# Reading a nanobody interface on glutathione S-transferase Y-2

A methionine sits at the end of a helix, its flexible, oily side chain lying between a hydrophobic patch and a proline-bearing loop. It marks our site on the C-terminal domain of glutathione S-transferase Y-2 from Pichia kudriavzevii.

Target sequence: TTEERATNTRWLSFFNSDFVQAAGGYFMGPNDEIKQQSLQTMLSLLEYIDKHLSQSKYFTNNTILTADIFAFQIFAMAKQFGVDFTHYPNVERFTGEVSQHPIIKNM

Starting nanobody (VHH), 117 residues: EVQLVESGGGLVQPGRSLTLSCAASGSTITFVWEGWYRQAPGKQRELVAAISSDGPDYADSVKGRFTISRDNAKNSIYLQMNSLRPEDTALYYCARLATGGPFRLYWGQGTQVTVSS

Predicted structure:
Amino acid sequence: TTEERATNTRWLSFFNSDFVQAAGGYFMGPNDEIKQQSLQTMLSLLEYIDKHLSQSKYFTNNTILTADIFAFQIFAMAKQFGVDFTHYPNVERFTGEVSQHPIIKNM
Amino acid sequence: EVQLVESGGGLVQPGRSLTLSCAASGSTITFVWEGWYRQAPGKQRELVAAISSDGPDYADSVKGRFTISRDNAKNSIYLQMNSLRPEDTALYYCARLATGGPFRLYWGQGTQVTVSS
Repeated sequence: TTEERATNTRWLSFFNSDFVQAAGGYFMGPNDEIKQQSLQTMLSLLEYIDKHLSQSKYFTNNTILTADIFAFQIFAMAKQFGVDFTHYPNVERFTGEVSQHPIIKNM
Repeated sequence: EVQLVESGGGLVQPGRSLTLSCAASGSTITFVWEGWYRQAPGKQRELVAAISSDGPDYADSVKGRFTISRDNAKNSIYLQMNSLRPEDTALYYCARLATGGPFRLYWGQGTQVTVSS
């Protein structure tokens, strides 16, 4: 629907700008100041995201759309880089569910 | 599909300059964080410079001597290395973080820089 498409676009924009900028700085920051500042920003964004996911199964409610696929990829990479997700149980639930979804297998 | 091609390495004397380049071939993909790593024999790989929408950042060991830049029209990044020292001898890799399709970190194969008398 148009409303689902708009919600997907808003989340996709958030992930492509705010979240990726912080995550990229943590992954590719060439000094400790950039890495630490980026990490703190990313953790703040994760807190915001976790709150949303406590009230919604996926970012666009109950249907996996492109924003959900993109978020999954970012969270998986962040976890590989050592980000602690134990304080964000809804993000961990989301990541686990999306990883098992048939759409991810077809990627 | 995207391949990163580095060039510009070589053998130079201390105090000289080199410019490394890293071009992305294939489809038009958006890179949001891009940088140069180096690895000397027997050492761990280290990130020396990175560039994002907030501009460039550098490791302390190269600050003031190296400059990273981006040319969006050529989909390329560059590393200008001035005042080269023997300790800069390493295999230099470009790494570029993509969005807009798969979220993925792409690596080049590396280009050797040797600084020796």

Numbering runs sequentially along each chain, without an antibody scheme, making that target methionine M28. Every structure and binding outcome here is computed rather than measured. Each mutant carries substitutions in the binder and is compared with the baseline, the best design so far.

## E34->S/P102->I

Problem: Is E34->S/P102->I, spanning CDR1 and CDR3, predicted to raise, lower or preserve binding?

Solution: It raises predicted binding. Binder position 34 still grazes target M28, while I102 brushes target F70 as well as the Q73 that proline reached. Binder G100 gains a backbone hydrogen bond to target N16, and binder T99 stops resting against target F70. We cannot divide the credit, and both substitutions enter the baseline.

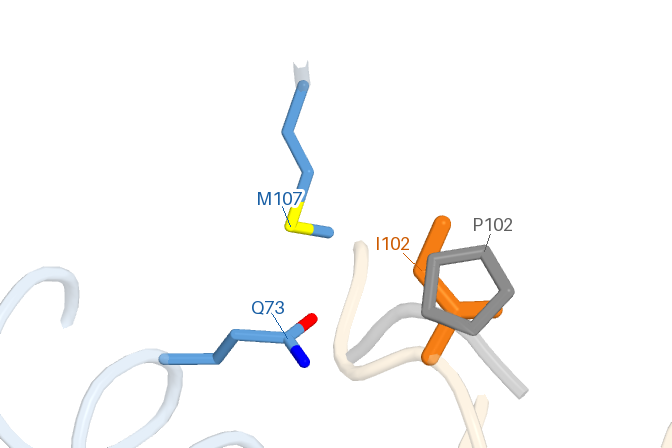
P102->I near target Q73 and M107, with the old side chain gray, the new one orange and target residues blue. Throughout, dashed lines are the polar contacts of just the one model drawn; a bond that most other predictions lack is treated as absent in the text.

## G35->I/Y58->E

Problem: How is binding affected by G35->I/Y58->E, in CDR1 and CDR2?

Solution: Very negatively, in the prediction. Binder I35 and L97 now press against target M28, but framework L47 loses its hold on target M28 and G29. The backbone hydrogen bond from binder Y58 to target N31 also goes, and glutamate makes no lasting contact. Either substitution could be responsible.

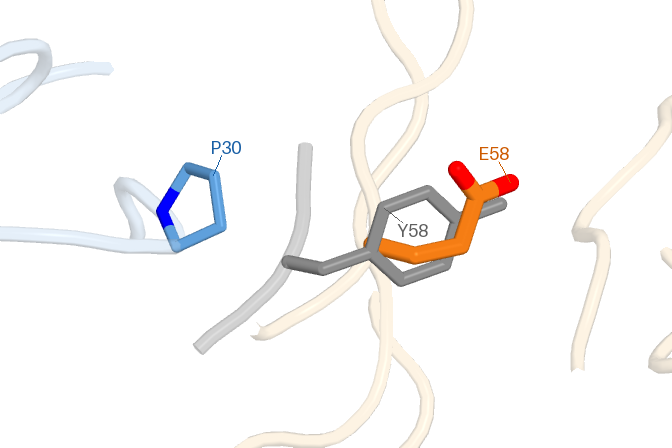
Y58->E beside target P30.

## L97->I

Problem: Does L97->I, in CDR3, help or hurt?

Solution: It hurts predicted binding badly. Leucine lightly contacts target G24, F27, M28 and M77; with isoleucine, the binder cannot be placed reliably. The two are isomers, which suggests that branching next to the backbone fits poorly here.

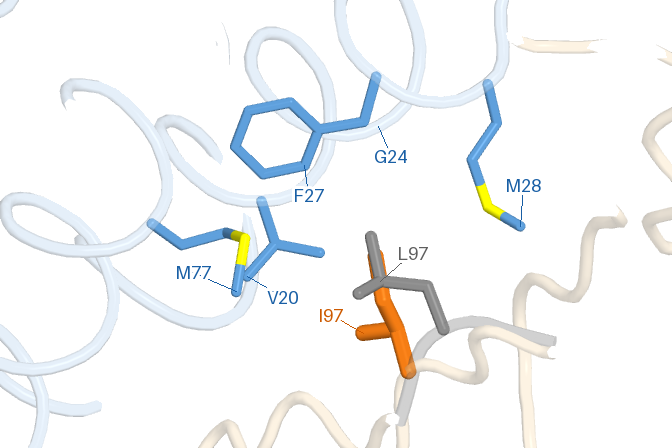
L97->I among target V20, G24, F27, M28 and M77.

## G35->S

Problem: What happens to binding if we go with G35->S in CDR1?

Solution: Nothing really; predicted binding is roughly unchanged. Serine skims target M28 as glycine does, although binder L47 loses contact with target G29. A small side chain seems tolerable, but the baseline keeps glycine.

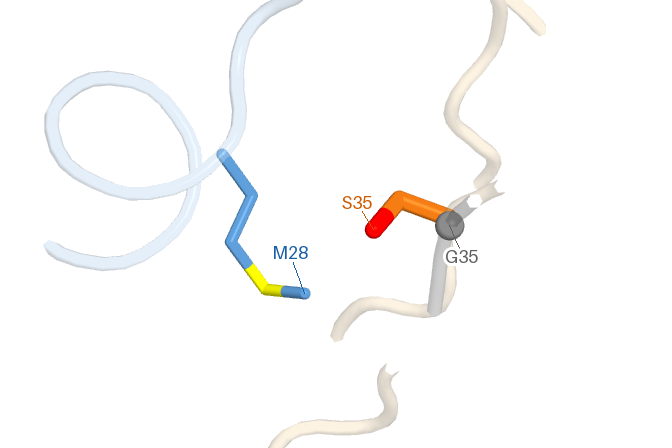
G35->S beside target M28.

## F103->Y

Problem: Should we expect F103->Y, in CDR3, to raise, lower or preserve binding?

Solution: It lowers modelled binding sharply. Both rings nestle among target V20, F27, F70, Q73, I74 and M77, and the backbone hydrogen bond to Q73 persists. The contacts do not explain the loss, though burying a hydroxyl in so oily a pocket may be costly.

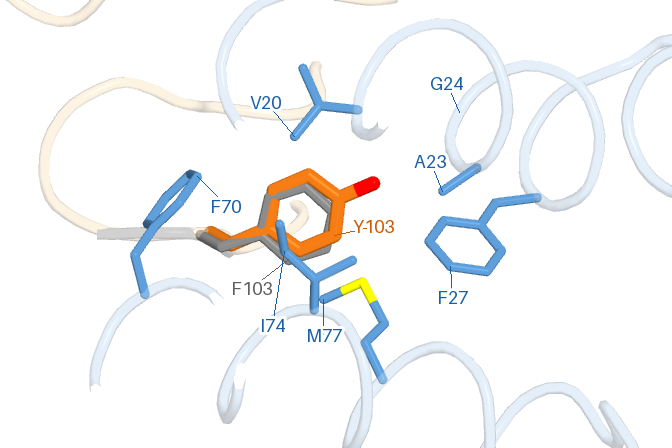
F103->Y among target V20, F27, F70, I74 and M77.

## A59->L

Problem: How is binding affected by A59->L in CDR2?

Solution: Predicted binding suffers greatly. Either side chain only grazes target P30, but binder A50 loses its contact with that proline. Perhaps the added bulk shifts CDR2 against the target loop.

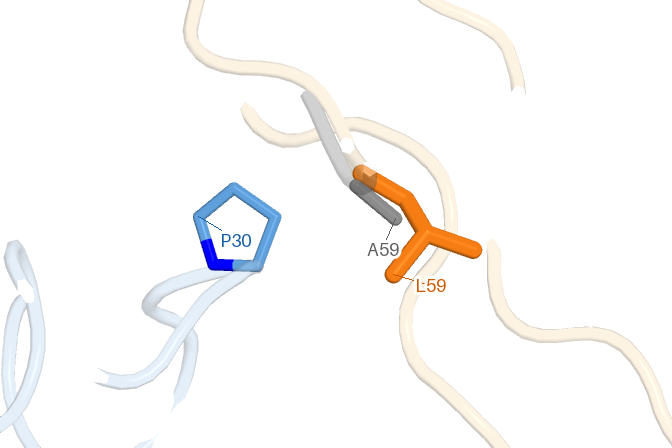
A59->L beside target P30.

## D57->N/F103->Y

Problem: Does D57->N/F103->Y, in CDR2 and CDR3, help or hurt?

Solution: It is predicted to hurt severely. Asparagine keeps aspartate's contacts with target P30 and I34. Binder Y103, however, loses both its packing and its backbone hydrogen bond with target Q73, and binder W33 stops leaning on target Q21. Tyrosine is already damaging alone, so we learn little about asparagine.

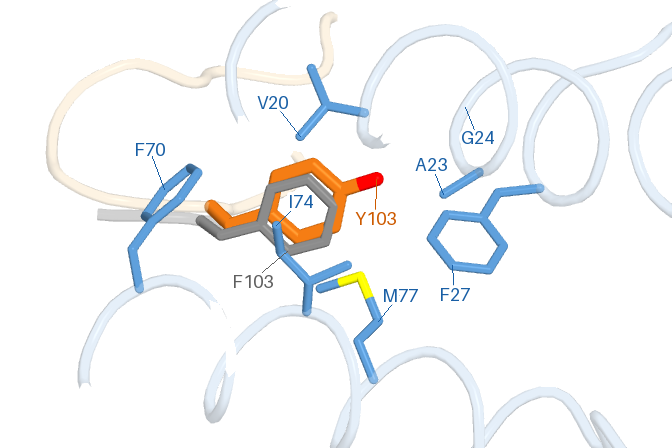
F103->Y with target V20, F27, F70, I74 and M77.

## R104->G

Problem: What happens if we go with R104->G in CDR3?

Solution: Computed binding gets weaker. Either residue only brushes target M77, but neighboring binder F103 loses contact with target F27 and its backbone hydrogen bond to target Q73. Binder L97 picks up F27 instead. Glycine's flexibility may loosen the loop that positions the ring.

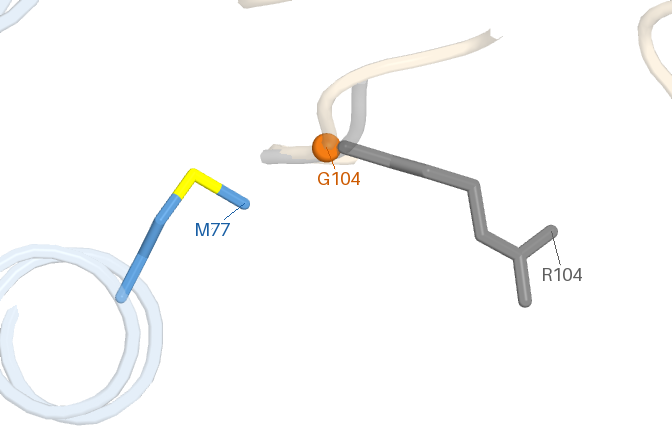
R104->G beside target M77.

## G100->A/L105->K

Problem: Does G100->A/L105->K, both in CDR3, raise, lower or preserve binding?

Solution: It lowers predicted binding greatly, leaving no dependable arrangement of the complex. In the baseline, the G100 backbone hydrogen-bonds to target N16, and L105 lies against target M28. A methyl group could strain the loop, or a charge could be unwelcome beside methionine; this mutant cannot separate the two.

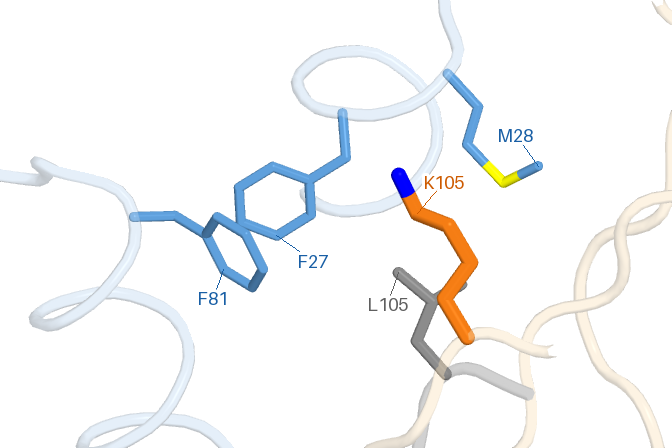
L105->K near target F27, M28 and F81.

## S34->D/A50->R

Problem: How is binding affected by S34->D/A50->R, in CDR1 and CDR2?

Solution: Very negatively, by prediction, and the binder's placement becomes uncertain. Baseline S34 skims target M28, and A50 sits against target P30. Larger, charged side chains plausibly clash with this nonpolar surface, though neither can be blamed alone.

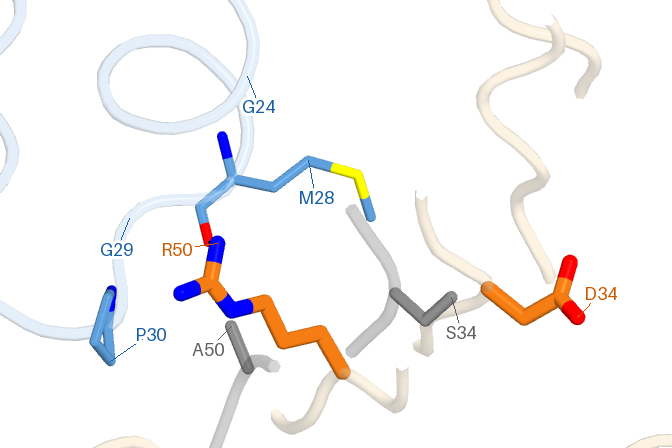
S34->D/A50->R near target G24, M28, G29 and P30.

## D57->L

Problem: Does D57->L, in CDR2, help or hurt?

Solution: It hurts modelled binding. Leucine still meets target P30 and I34, which look like natural partners for it. Yet binder A50 loses target P30, and binder Y58 loses its backbone hydrogen bond to target N31. Aspartate may help hold this stretch in position.

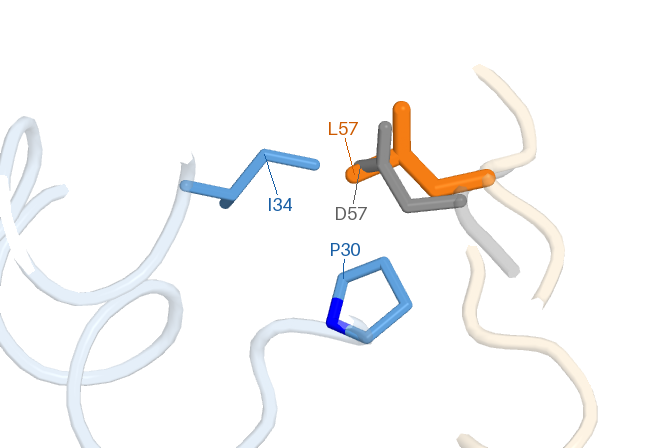
D57->L beside target P30 and I34.

## W33->S

Problem: What happens to binding with W33->S in CDR1?

Solution: It is predicted to get far weaker, and no trustworthy complex emerges. Tryptophan covers target Q21, G24, G25 and M28 and hydrogen-bonds to the Q21 backbone. Glycines leave room on a helix for a broad ring, a space serine presumably cannot fill.

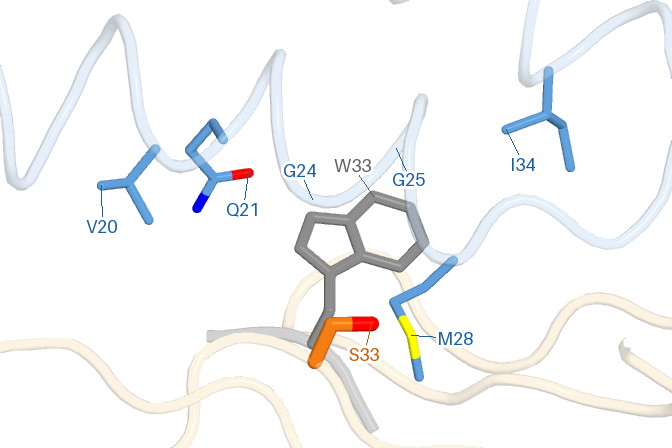
W33->S against target Q21, G24, G25 and M28.

## T99->I

Problem: Will T99->I, in CDR3, raise, lower or preserve binding?

Solution: It lowers computed binding steeply, with no reliable placement of the binder. Threonine hydrogen-bonds to target N16, which isoleucine's side chain cannot do. Losing that polar link is a plausible cause.

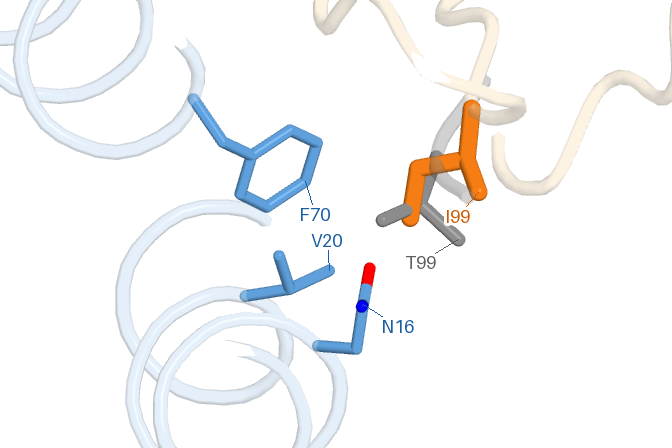
T99->I near target N16, V20 and F70.

## I102->L

Problem: How is binding affected by I102->L in CDR3?

Solution: Negatively, in the model. Leucine keeps the glancing contacts with target F70 and Q73 and adds another with target M107. These contacts do not account for the decline.

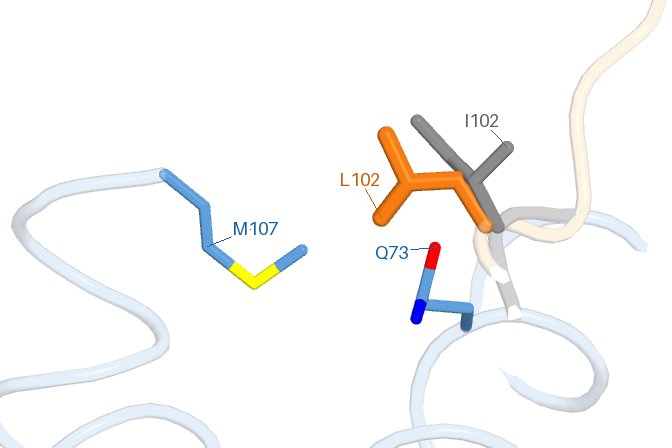
I102->L near target Q73 and M107.

## S34->G

Problem: Does S34->G, in CDR1, help or hurt?

Solution: It hurts predicted binding greatly, and the complex becomes uncertain. Serine hardly reaches target M28, so its role may be internal: glycine could make the backbone beside binder W33 too mobile.

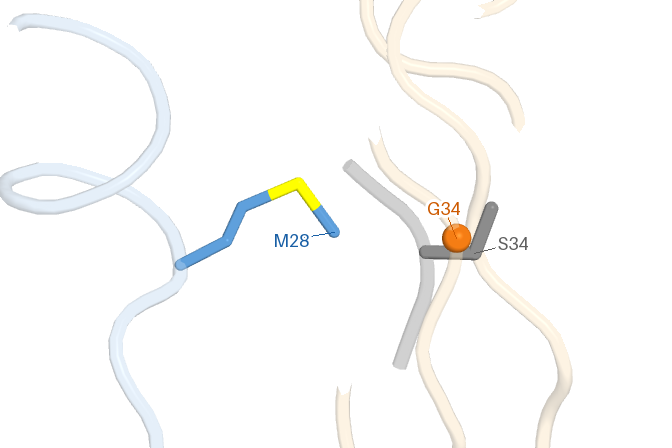
S34->G beside target M28.

## D57->V

Problem: What happens if we go with D57->V in CDR2?

Solution: Modelled binding gets much weaker. Valine retains target P30 and I34, but binder A50 parts from target P30 and binder L105 from target M28. As with leucine, a hydrophobic replacement here appears to keep its own contacts while disturbing others.

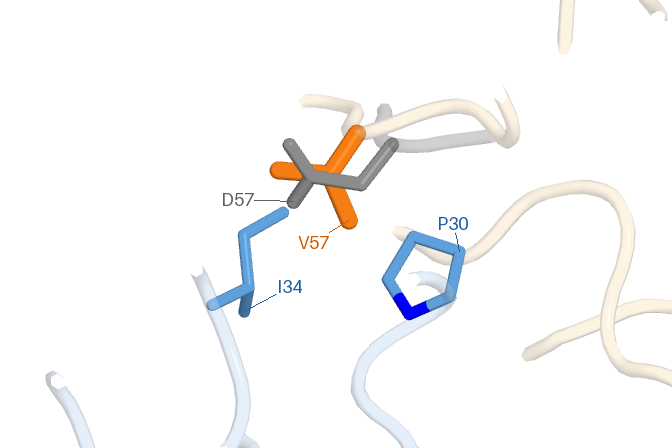
D57->V beside target P30 and I34.

## G35->I/R104->F

Problem: Does G35->I/R104->F, in CDR1 and CDR3, raise, lower or preserve binding?

Solution: It lowers expected binding drastically. Baseline G35 and R104 only graze target M28 and M77, respectively, and the mutant yields no convincing complex to inspect. Both mutants containing I35 fare poorly, hinting at crowding, but neither isolates that substitution.

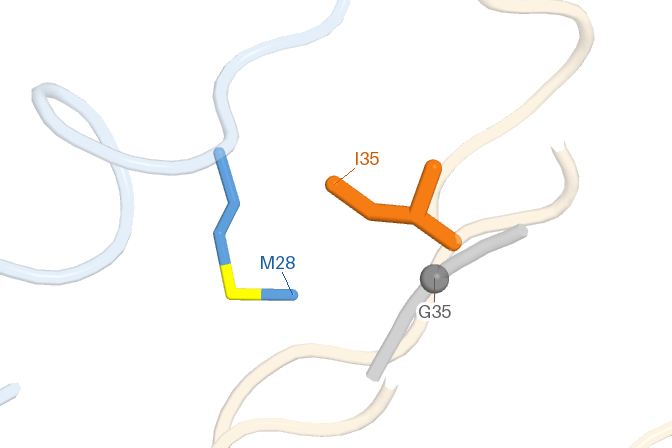
G35->I beside target M28.

## T99->K

Problem: How is binding affected by T99->K in CDR3?

Solution: Positively, in the prediction, and K99 joins the baseline. Where threonine hydrogen-bonds to target N16, lysine bonds to that residue's backbone and also lies against target V20. Binder G101 gains a backbone hydrogen bond to target Q73, while binder W33 loses its packing against target Q21. Lysine's long carbon stem and polar tip seem to suit this mixed surface.

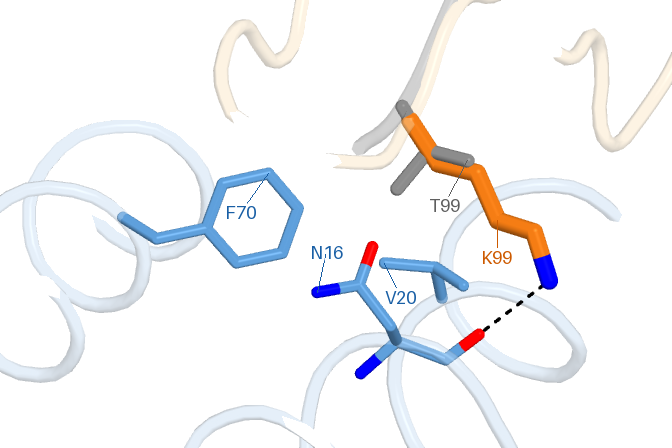
T99->K near target N16, V20 and F70.

## V32->S

Problem: Does V32->S, in CDR1, help or hurt?

Solution: It helps predicted binding, and S32 is kept. Valine rests against target V20, whereas serine merely brushes it, but binder W33 regains its packing against target Q21. A smaller neighbor may let the tryptophan settle more closely.

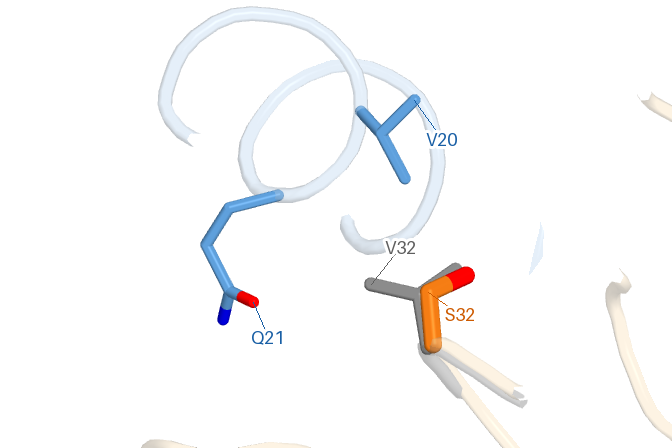
V32->S near target V20 and Q21.

## What this target wants

The best design carries V32->S/E34->S/T99->K/P102->I. It is predicted to bind far better than the start, with a confidently modelled interface.

Final sequence: EVQLVESGGGLVQPGRSLTLSCAASGSTITFSWSGWYRQAPGKQRELVAAISSDGPDYADSVKGRFTISRDNAKNSIYLQMNSLRPEDTALYYCARLAKGGIFRLYWGQGTQVTVSS

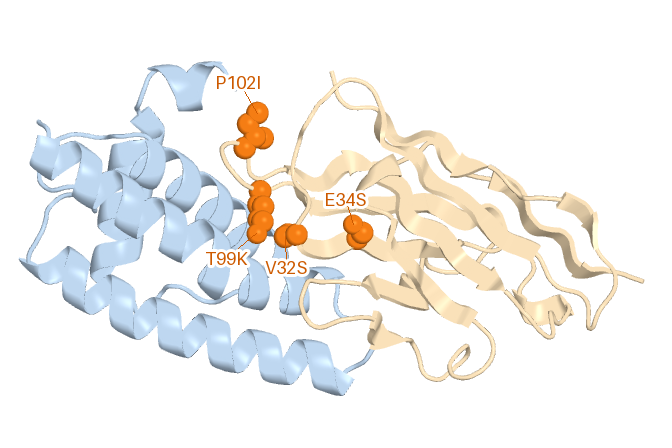
The final complex, with the target pale blue, the binder pale orange and side chains that differ from the start as orange spheres.

The predictions favor two aromatic anchors on the binder: W33 across the target helix at G24 and G25, and F103, without a hydroxyl, in the pocket lined by target F27, F70, I74 and M77. Binder L47 and L105 flank target M28, while binder L97 meets target M77 and does not tolerate isoleucine.

Polar links complete the modelled interface. Binder S52, S53 and D54 hydrogen-bond to target Q21, although no mutant tests them, and the binder's Y58 backbone bonds to target N31. Facing target N16, binder position 99 favors a hydrogen-bond donor, with lysine the best tried.

Elsewhere on the binder, the predictions favor serine at 32 and 34, small residues at 35, 50 and 59, aspartate at 57 and isoleucine at 102. They argue against glycine at 34 or 104 beside the anchors, and against hydrophobic replacements at 57 or 59 along the target's P30 loop.